Substitutions in a minibinder against an MmcQ/YjbR family protein

The target is an MmcQ/YjbR family DNA-binding protein from an Acidobacteriota bacterium, and the sequence used may represent one domain of it.

Target sequence: MGGSRFHEPMGGCSGRRALRHTAYQAGLTTRHGEVQDLLRDLPGILEKPLWGGLTYRYRDRVVFVLTRRARSILLEMKLTEFEADAALRLPGVRPHSFTRLARTGWIGLSITATTPLSRVSDLVDRSYELRVESSSPI

The binder has 70 residues and starts from this sequence: DEEEEYYEEREKFYRKRIKKLKKALEKEEDEEQAEELYYRLAILQANFGKLMFAWREFMRRERRRRRRRN

Predicted complex (target, then binder):
Amino acid sequence: MGGSRFHEPMGGCSGRRALRHTAYQAGLTTRHGEVQDLLRDLPGILEKPLWGGLTYRYRDRVVFVLTRRARSILLEMKLTEFEADAALRLPGVRPHSFTRLARTGWIGLSITATTPLSRVSDLVDRSYELRVESSSPI
Amino acid sequence: DEEEEYYEEREKFYRKRIKKLKKALEKEEDEEQAEELYYRLAILQANFGKLMFAWREFMRRERRRRRRRN
């Protein structure tokens, strides 16, 4: 019986990294679909594709933009200036990359495979309420 | 070649419109209108990116075709 000899311990750092990468990307894909569903369910929302992402419009105005990135999903949305400033304390929240929009309450939420969907929905719901209210007569 | 001329013409078109829209955005004082211009610009830039990707793919195929002939 030819013995198995010691092989190198723990081979496959690259194999383990590749497996984690594949699982992470699958999780990110699932999360992207969950966020899409969340946005599509909002009354009066129209989803329109663009190259590299999706726009979400209420009464012909862009209210959300969803962009798939390599390691995250970026969701752009508008809050009041006060609420946006408070939201910056949350994980993954940053000012909108365009300074003028950032000053008026636009933020970017970076969503990963592990970001709680409830955090996304809470911010989305508040932003949606704001945009619906701003479109009401009176 | 017709296809390359097409891409060159379309590139000029997009660059000119993007530049014009950027200037309009810089001058816009109304916040709501600036928001509209910003996302109009973002969409235009995305469409330009799609064009540039298609042009790179065309050039890749053209290089392969030339190699096969030689």

The target site spans strands (including L50, R57, R61, V62, V65, E76, K78 and W106), loops (W51, H96 and F98) and helices (including R100, L101, T104 and R131). The binder meets it with two helices and the loop between them. All structures and binding effects described here are computed, not measured.

In the K50Y variant of the starting design, the predicted interaction with the target is preserved. Binder position 50, on the second helix, lies against target W51 as either lysine or tyrosine. An aliphatic stem and an aromatic ring can both cover an indole, which may explain the tie. The starting sequence remains the working design.

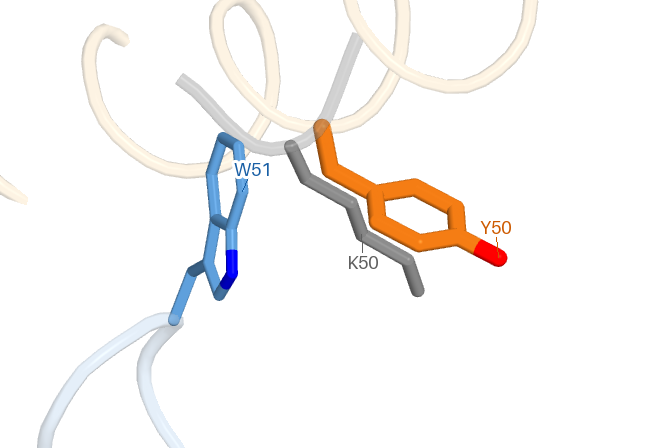
K50Y beside target W51, with the old side chain in gray, the new one in orange and the target in blue. These views use one predicted model apiece and draw its polar contacts as dashes; the description keeps to bonds found in a majority of the models.

The A46L form is predicted to grip the target less tightly. Binder A46, on the second helix, sits against target L50 and W51, whereas the variant cannot be placed reliably. The helix probably approaches too closely here to accommodate leucine, and alanine stays.

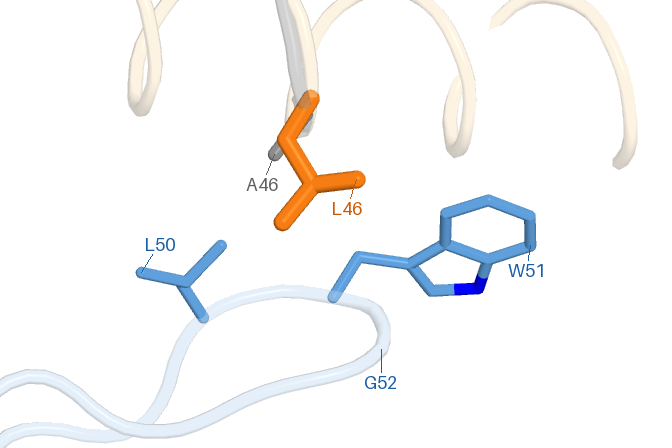
A46L with target L50, W51 and G52.

The model suggests that E28Y lowers affinity. E28, in the binder's loop, hydrogen bonds through its backbone to target R100, and the variant has no dependable binding mode. Tyrosine has the same backbone groups, so the cost may lie in altered loop shape or lost negative charge near the arginine. E28 is retained.

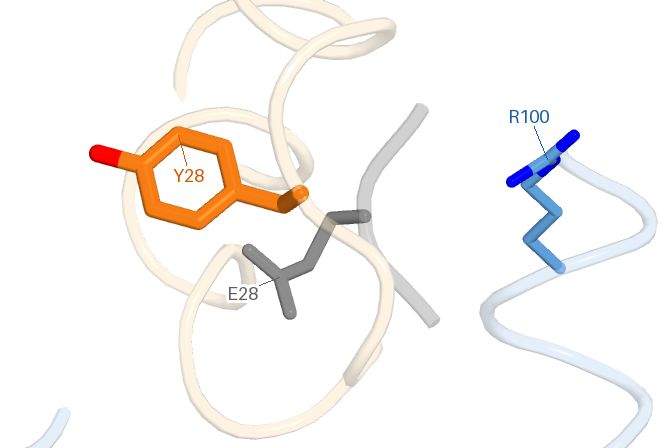
E28Y with target R100.

With Y38V/F53I swapped in, the design becomes a weaker predicted binder. On its second helix, Y38 originally contacts target H96, F98 and L101, and F53 contacts W51. The variant's position is uncertain. Both substitutions replace a broad ring with a smaller, branched side chain, but their effects cannot be separated, and neither is kept.

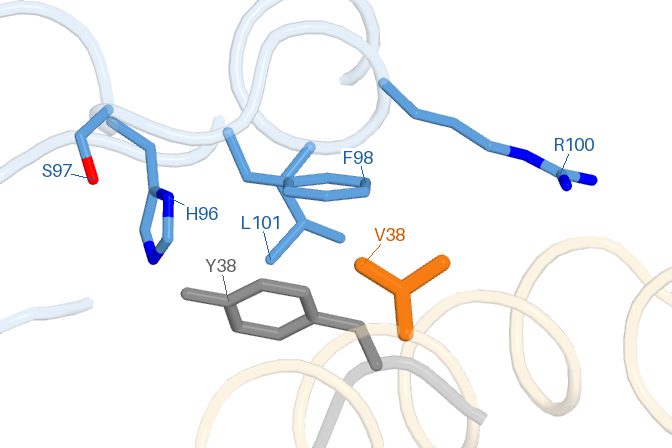
Y38V with target H96, S97, F98, R100 and L101.

The next trial tests Y38V/K50Y, and modelled binding drops. No reliable arrangement replaces the contacts of binder Y38 and K50, and the pair is discarded. Because K50Y alone is neutral, valine is the likelier cause, perhaps being too short to reach target H96, F98 and L101.

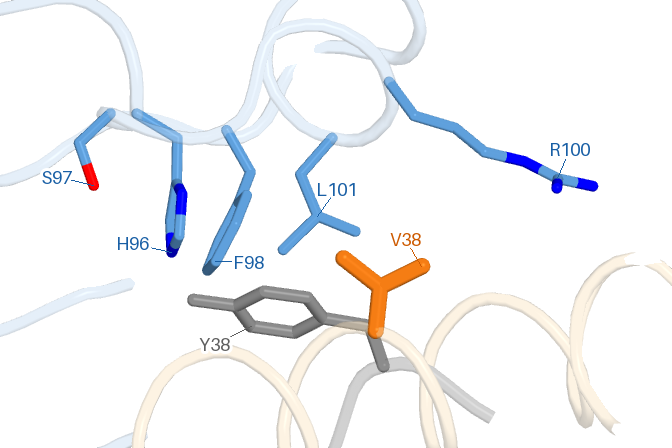
Y38V, from the Y38V/K50Y variant, with target H96, S97, F98, R100 and L101.

Computationally, the binder carrying Y38L compares unfavorably with the working design. Its placement against the target is unresolved. This single substitution isolates binder position 38 and suggests that hydrophobicity is not enough: leucine lacks the flat ring and hydroxyl that tyrosine offers near target H96 and F98. Tyrosine stays.

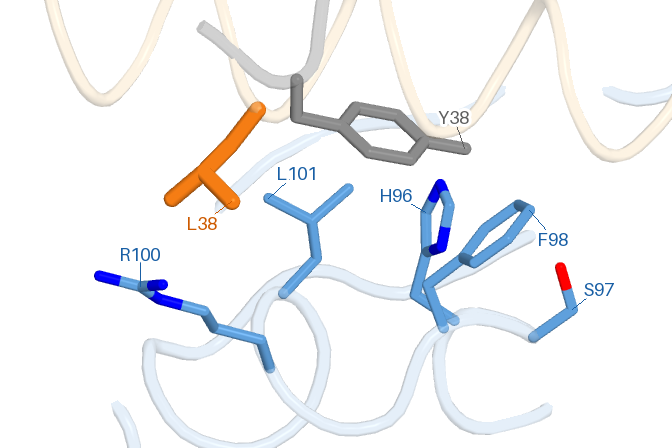
Y38L with target H96, S97, F98, R100 and L101.

In the L25M/E28A variant, the computed interaction is weakened. L25, on the binder's first helix, rests on target F98, and both L25 and E28 make backbone hydrogen bonds to R100. The variant yields no trustworthy complex and is dropped. A more flexible side chain at 25 or the lost charge at 28 could be responsible.

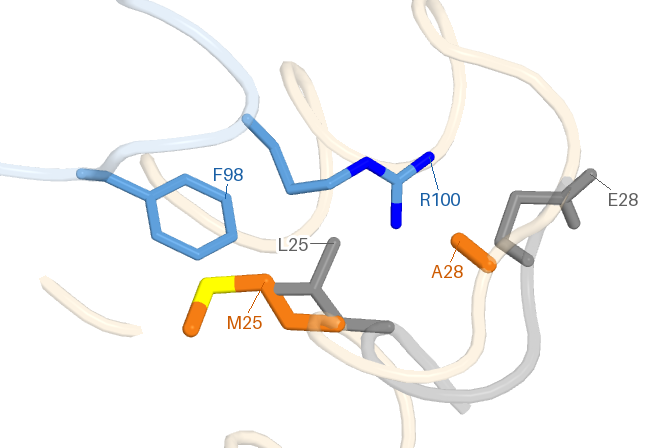
L25M/E28A with target F98 and R100.

The Y39F form is predicted to hold the target more tightly. On the binder's second helix, phenylalanine keeps tyrosine's contacts with target V62, V65, L101 and W106 but gives up hydrogen bonds to E76 and H96. In this arrangement, those bonds may not repay the cost of burying a hydroxyl among hydrophobic residues. Y39F enters the working design.

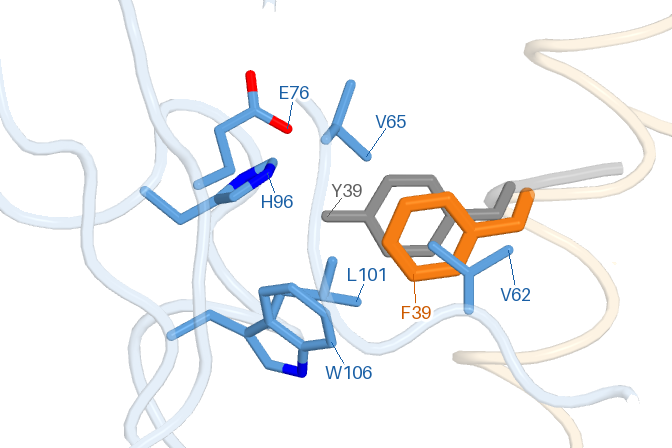
Y39F with target V62, V65, E76, H96, L101 and W106.

The model suggests that I43V leaves affinity about where it was. I43, on the binder's second helix, contacts target L50, while the shorter valine only grazes L50 and R57. Binder E35 also gains a contact with target L101. The lost methyl group appears to matter little, and the working design keeps I43.

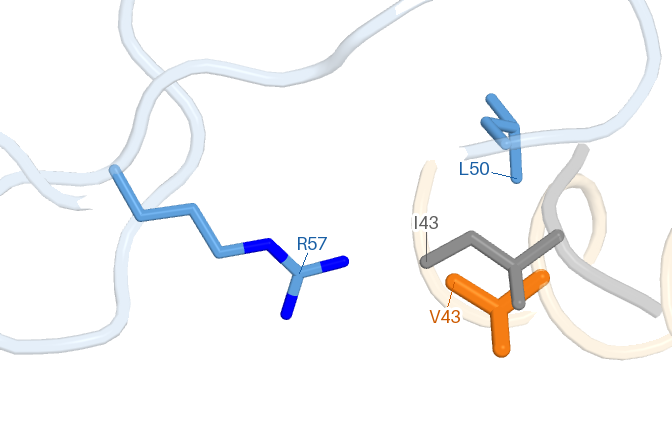
I43V with target L50 and R57.

With K22E swapped in, the design is expected to bind much like the working design. Neither residue at this position on the binder's first helix makes lasting contact with the target, which probably explains why charge reversal is tolerated. It is not carried forward.

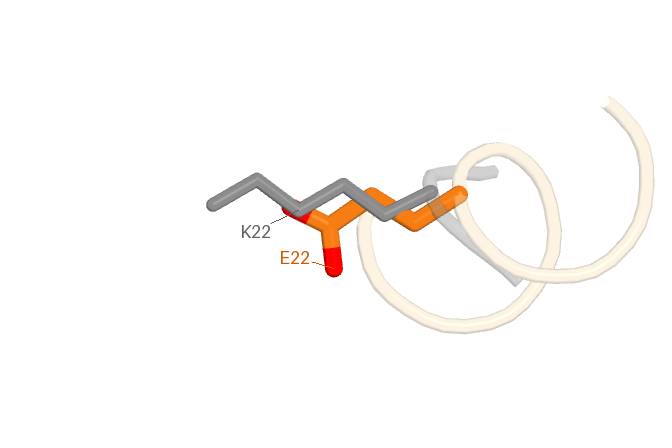
K22E, with no target residue close enough to be drawn.

The next trial tests Y38S, and modelled binding falls sharply. The variant has no well-defined position on the target and is set aside. Serine retains a hydroxyl but lacks the reach and surface with which binder Y38 covers target H96, F98 and L101.

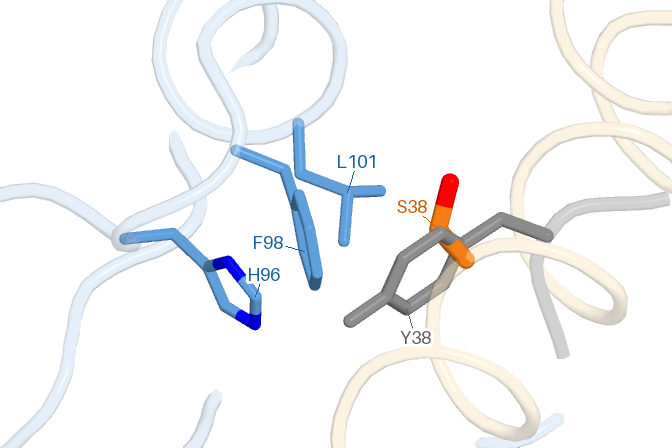
Y38S with target H96, F98 and L101.

Computationally, the binder carrying Y38L/K50Y compares very unfavorably with the working design. Its contacts cannot be assigned reliably, and it is not kept. Given the earlier single substitutions, loss of the binder's Y38 ring is the probable cause, and a tyrosine facing target W51 does not compensate.

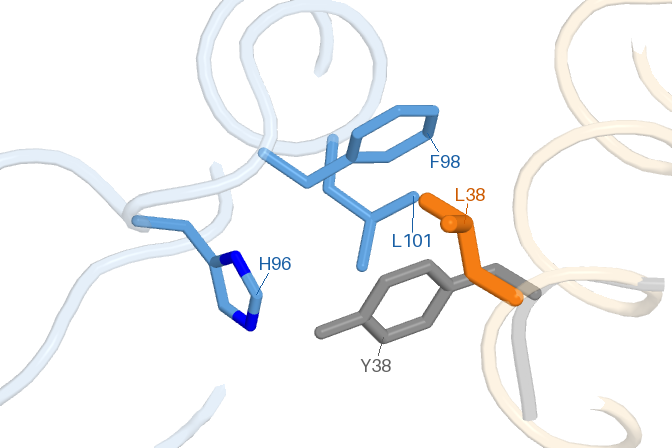
Y38L, with the variant overlaid on the earlier design's pose, near target H96, F98 and L101.

In the A42V/K50Y variant, the predicted interaction is strengthened. Position 42, on the binder's second helix, only brushes target L50 before and after, and position 50 stays against W51. The changes occur elsewhere. Binder K22 reaches target F98, E26 replaces L25 in backbone hydrogen bonding to R100, and E31 leaves R100 to take over E35's salt bridge with K78. The added bulk may reseat the binder slightly, but the local contacts do not explain the gain. K50Y was neutral in an earlier background and A42V is untested alone, so credit remains shared. Both enter the working design.

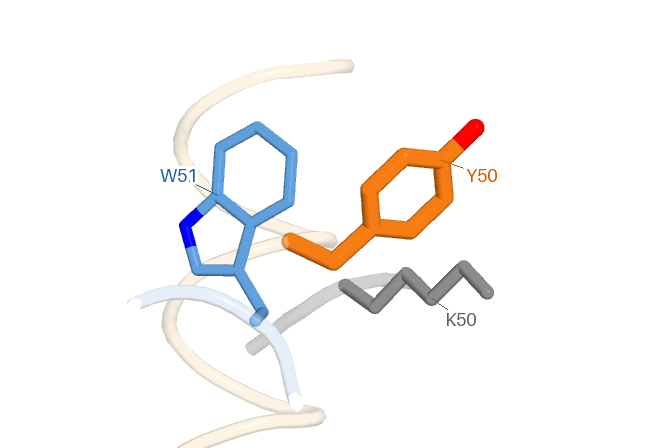
K50Y, from the A42V/K50Y variant, with target W51.

The K22E/L25M form is predicted to grip the target far less tightly. Both binder positions now contact target F98, and the variant has no credible placement. The earlier tolerance of K22E may no longer apply, since glutamate offers less aliphatic surface to a ring. However, L25M also appears in an earlier unfavorable pair, so either could be responsible. Neither is kept.

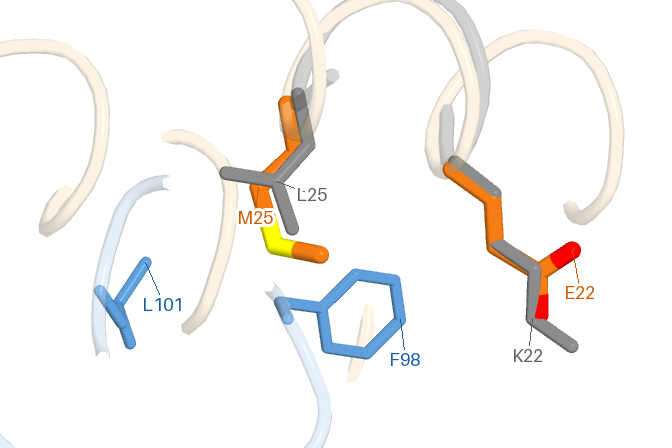
L25M/K22E, with the variant overlaid on the earlier design's pose, near target F98 and L101.

The model suggests that F39Y/Q45R raises affinity by a large margin. Binder F39 contacts target V62, V65 and W106, whereas the restored tyrosine lies against T55, R57 and V62 and hydrogen bonds to R57. Its hydroxyl thus has a different partner than at the start, which may reconcile this result with Y39F. On the same helix, Q45 has no stable contact, but R45 lies against target F98, plausibly in a cation–π interaction. Binder E26 also gains contacts with F98 and T99, including a hydrogen bond to the T99 backbone. Neither substitution is isolated, and both enter the working design.

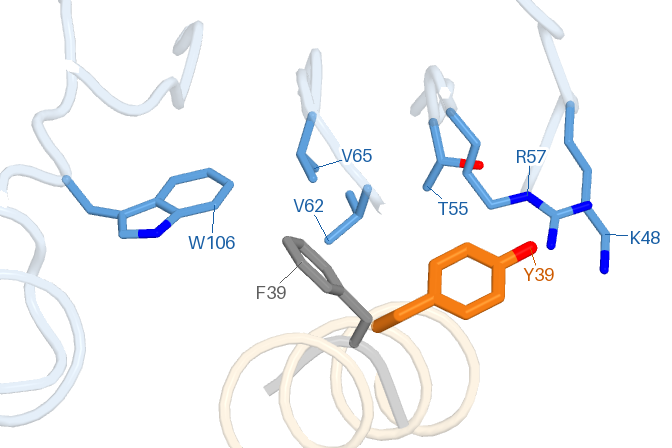
F39Y with target K48, T55, R57, V62, V65 and W106.

With D30S/Y38L swapped in, the design becomes a much weaker predicted binder. D30, in the binder's loop, only skims target R100, and serine makes no persistent contact. Binder Y38 by now contacts target V62, V65, H96, F98, L101 and W106 and hydrogen bonds to E76 and H96, largely the role Y39 had at the start. Leucine retains only L101 and W106. That loss probably dominates, although D30S may contribute, and the pair is rejected.

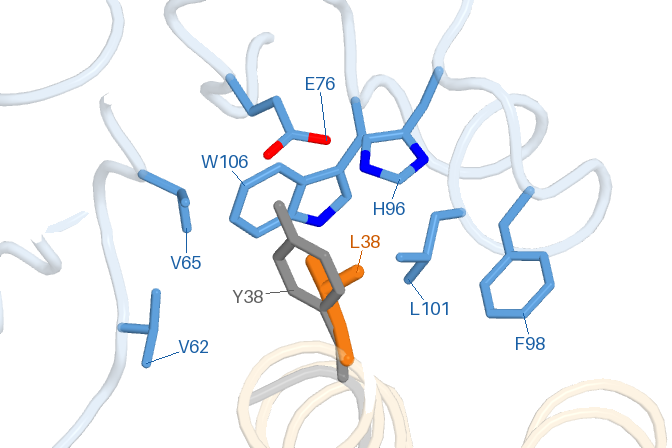
Y38L with target V62, V65, E76, H96, F98, L101 and W106.

The best design overall carries A42V/Q45R/K50Y, with position 39 returned to tyrosine. It is predicted to bind far better than the starting design, and its interface is modelled with confidence.

Final sequence: DEEEEYYEEREKFYRKRIKKLKKALEKEEDEEQAEELYYRLVILRANFGYLMFAWREFMRRERRRRRRRN

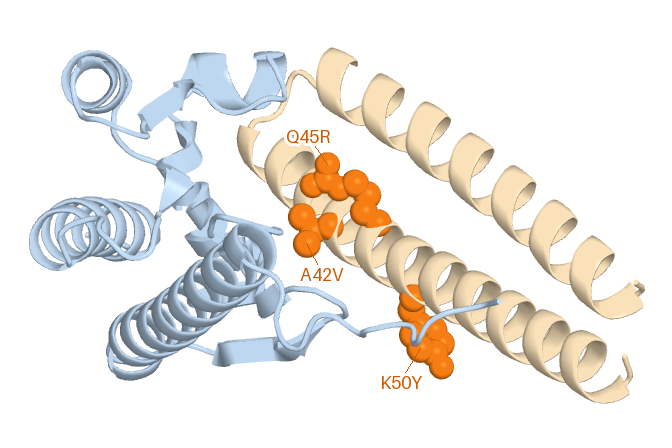
The final complex, with the target in pale blue, the binder in pale orange and side chains that differ from the start as orange spheres.

Against this target, the predictions favor tyrosine at binder position 38, where a ring fills a largely hydrophobic pocket and a hydroxyl reaches target E76 and H96. Every variant with valine, leucine or serine there fares worse. Position 39 suits an aromatic residue, with phenylalanine favored in the starting arrangement and tyrosine, bonded to target R57, present in the best design. Target F98 is surrounded by binder K22, L25, E26, L41 and R45, favoring side chains with substantial aliphatic surface.

The predictions also favor a small residue at binder position 46, against target L50 and W51, with the rings of binder Y50 and F53 also covering W51. Binder V42 contacts target V65, while position 43 tolerates isoleucine or valine. Acidic binder residues E31 and E35 pair with target K78, R61 and R131, and backbone hydrogen bonds around the binder's loop hold R100. The changes to avoid are shrinking Y38, enlarging A46 to leucine, placing tyrosine at 28 and, less certainly, disturbing K22 or L25 once they contact F98.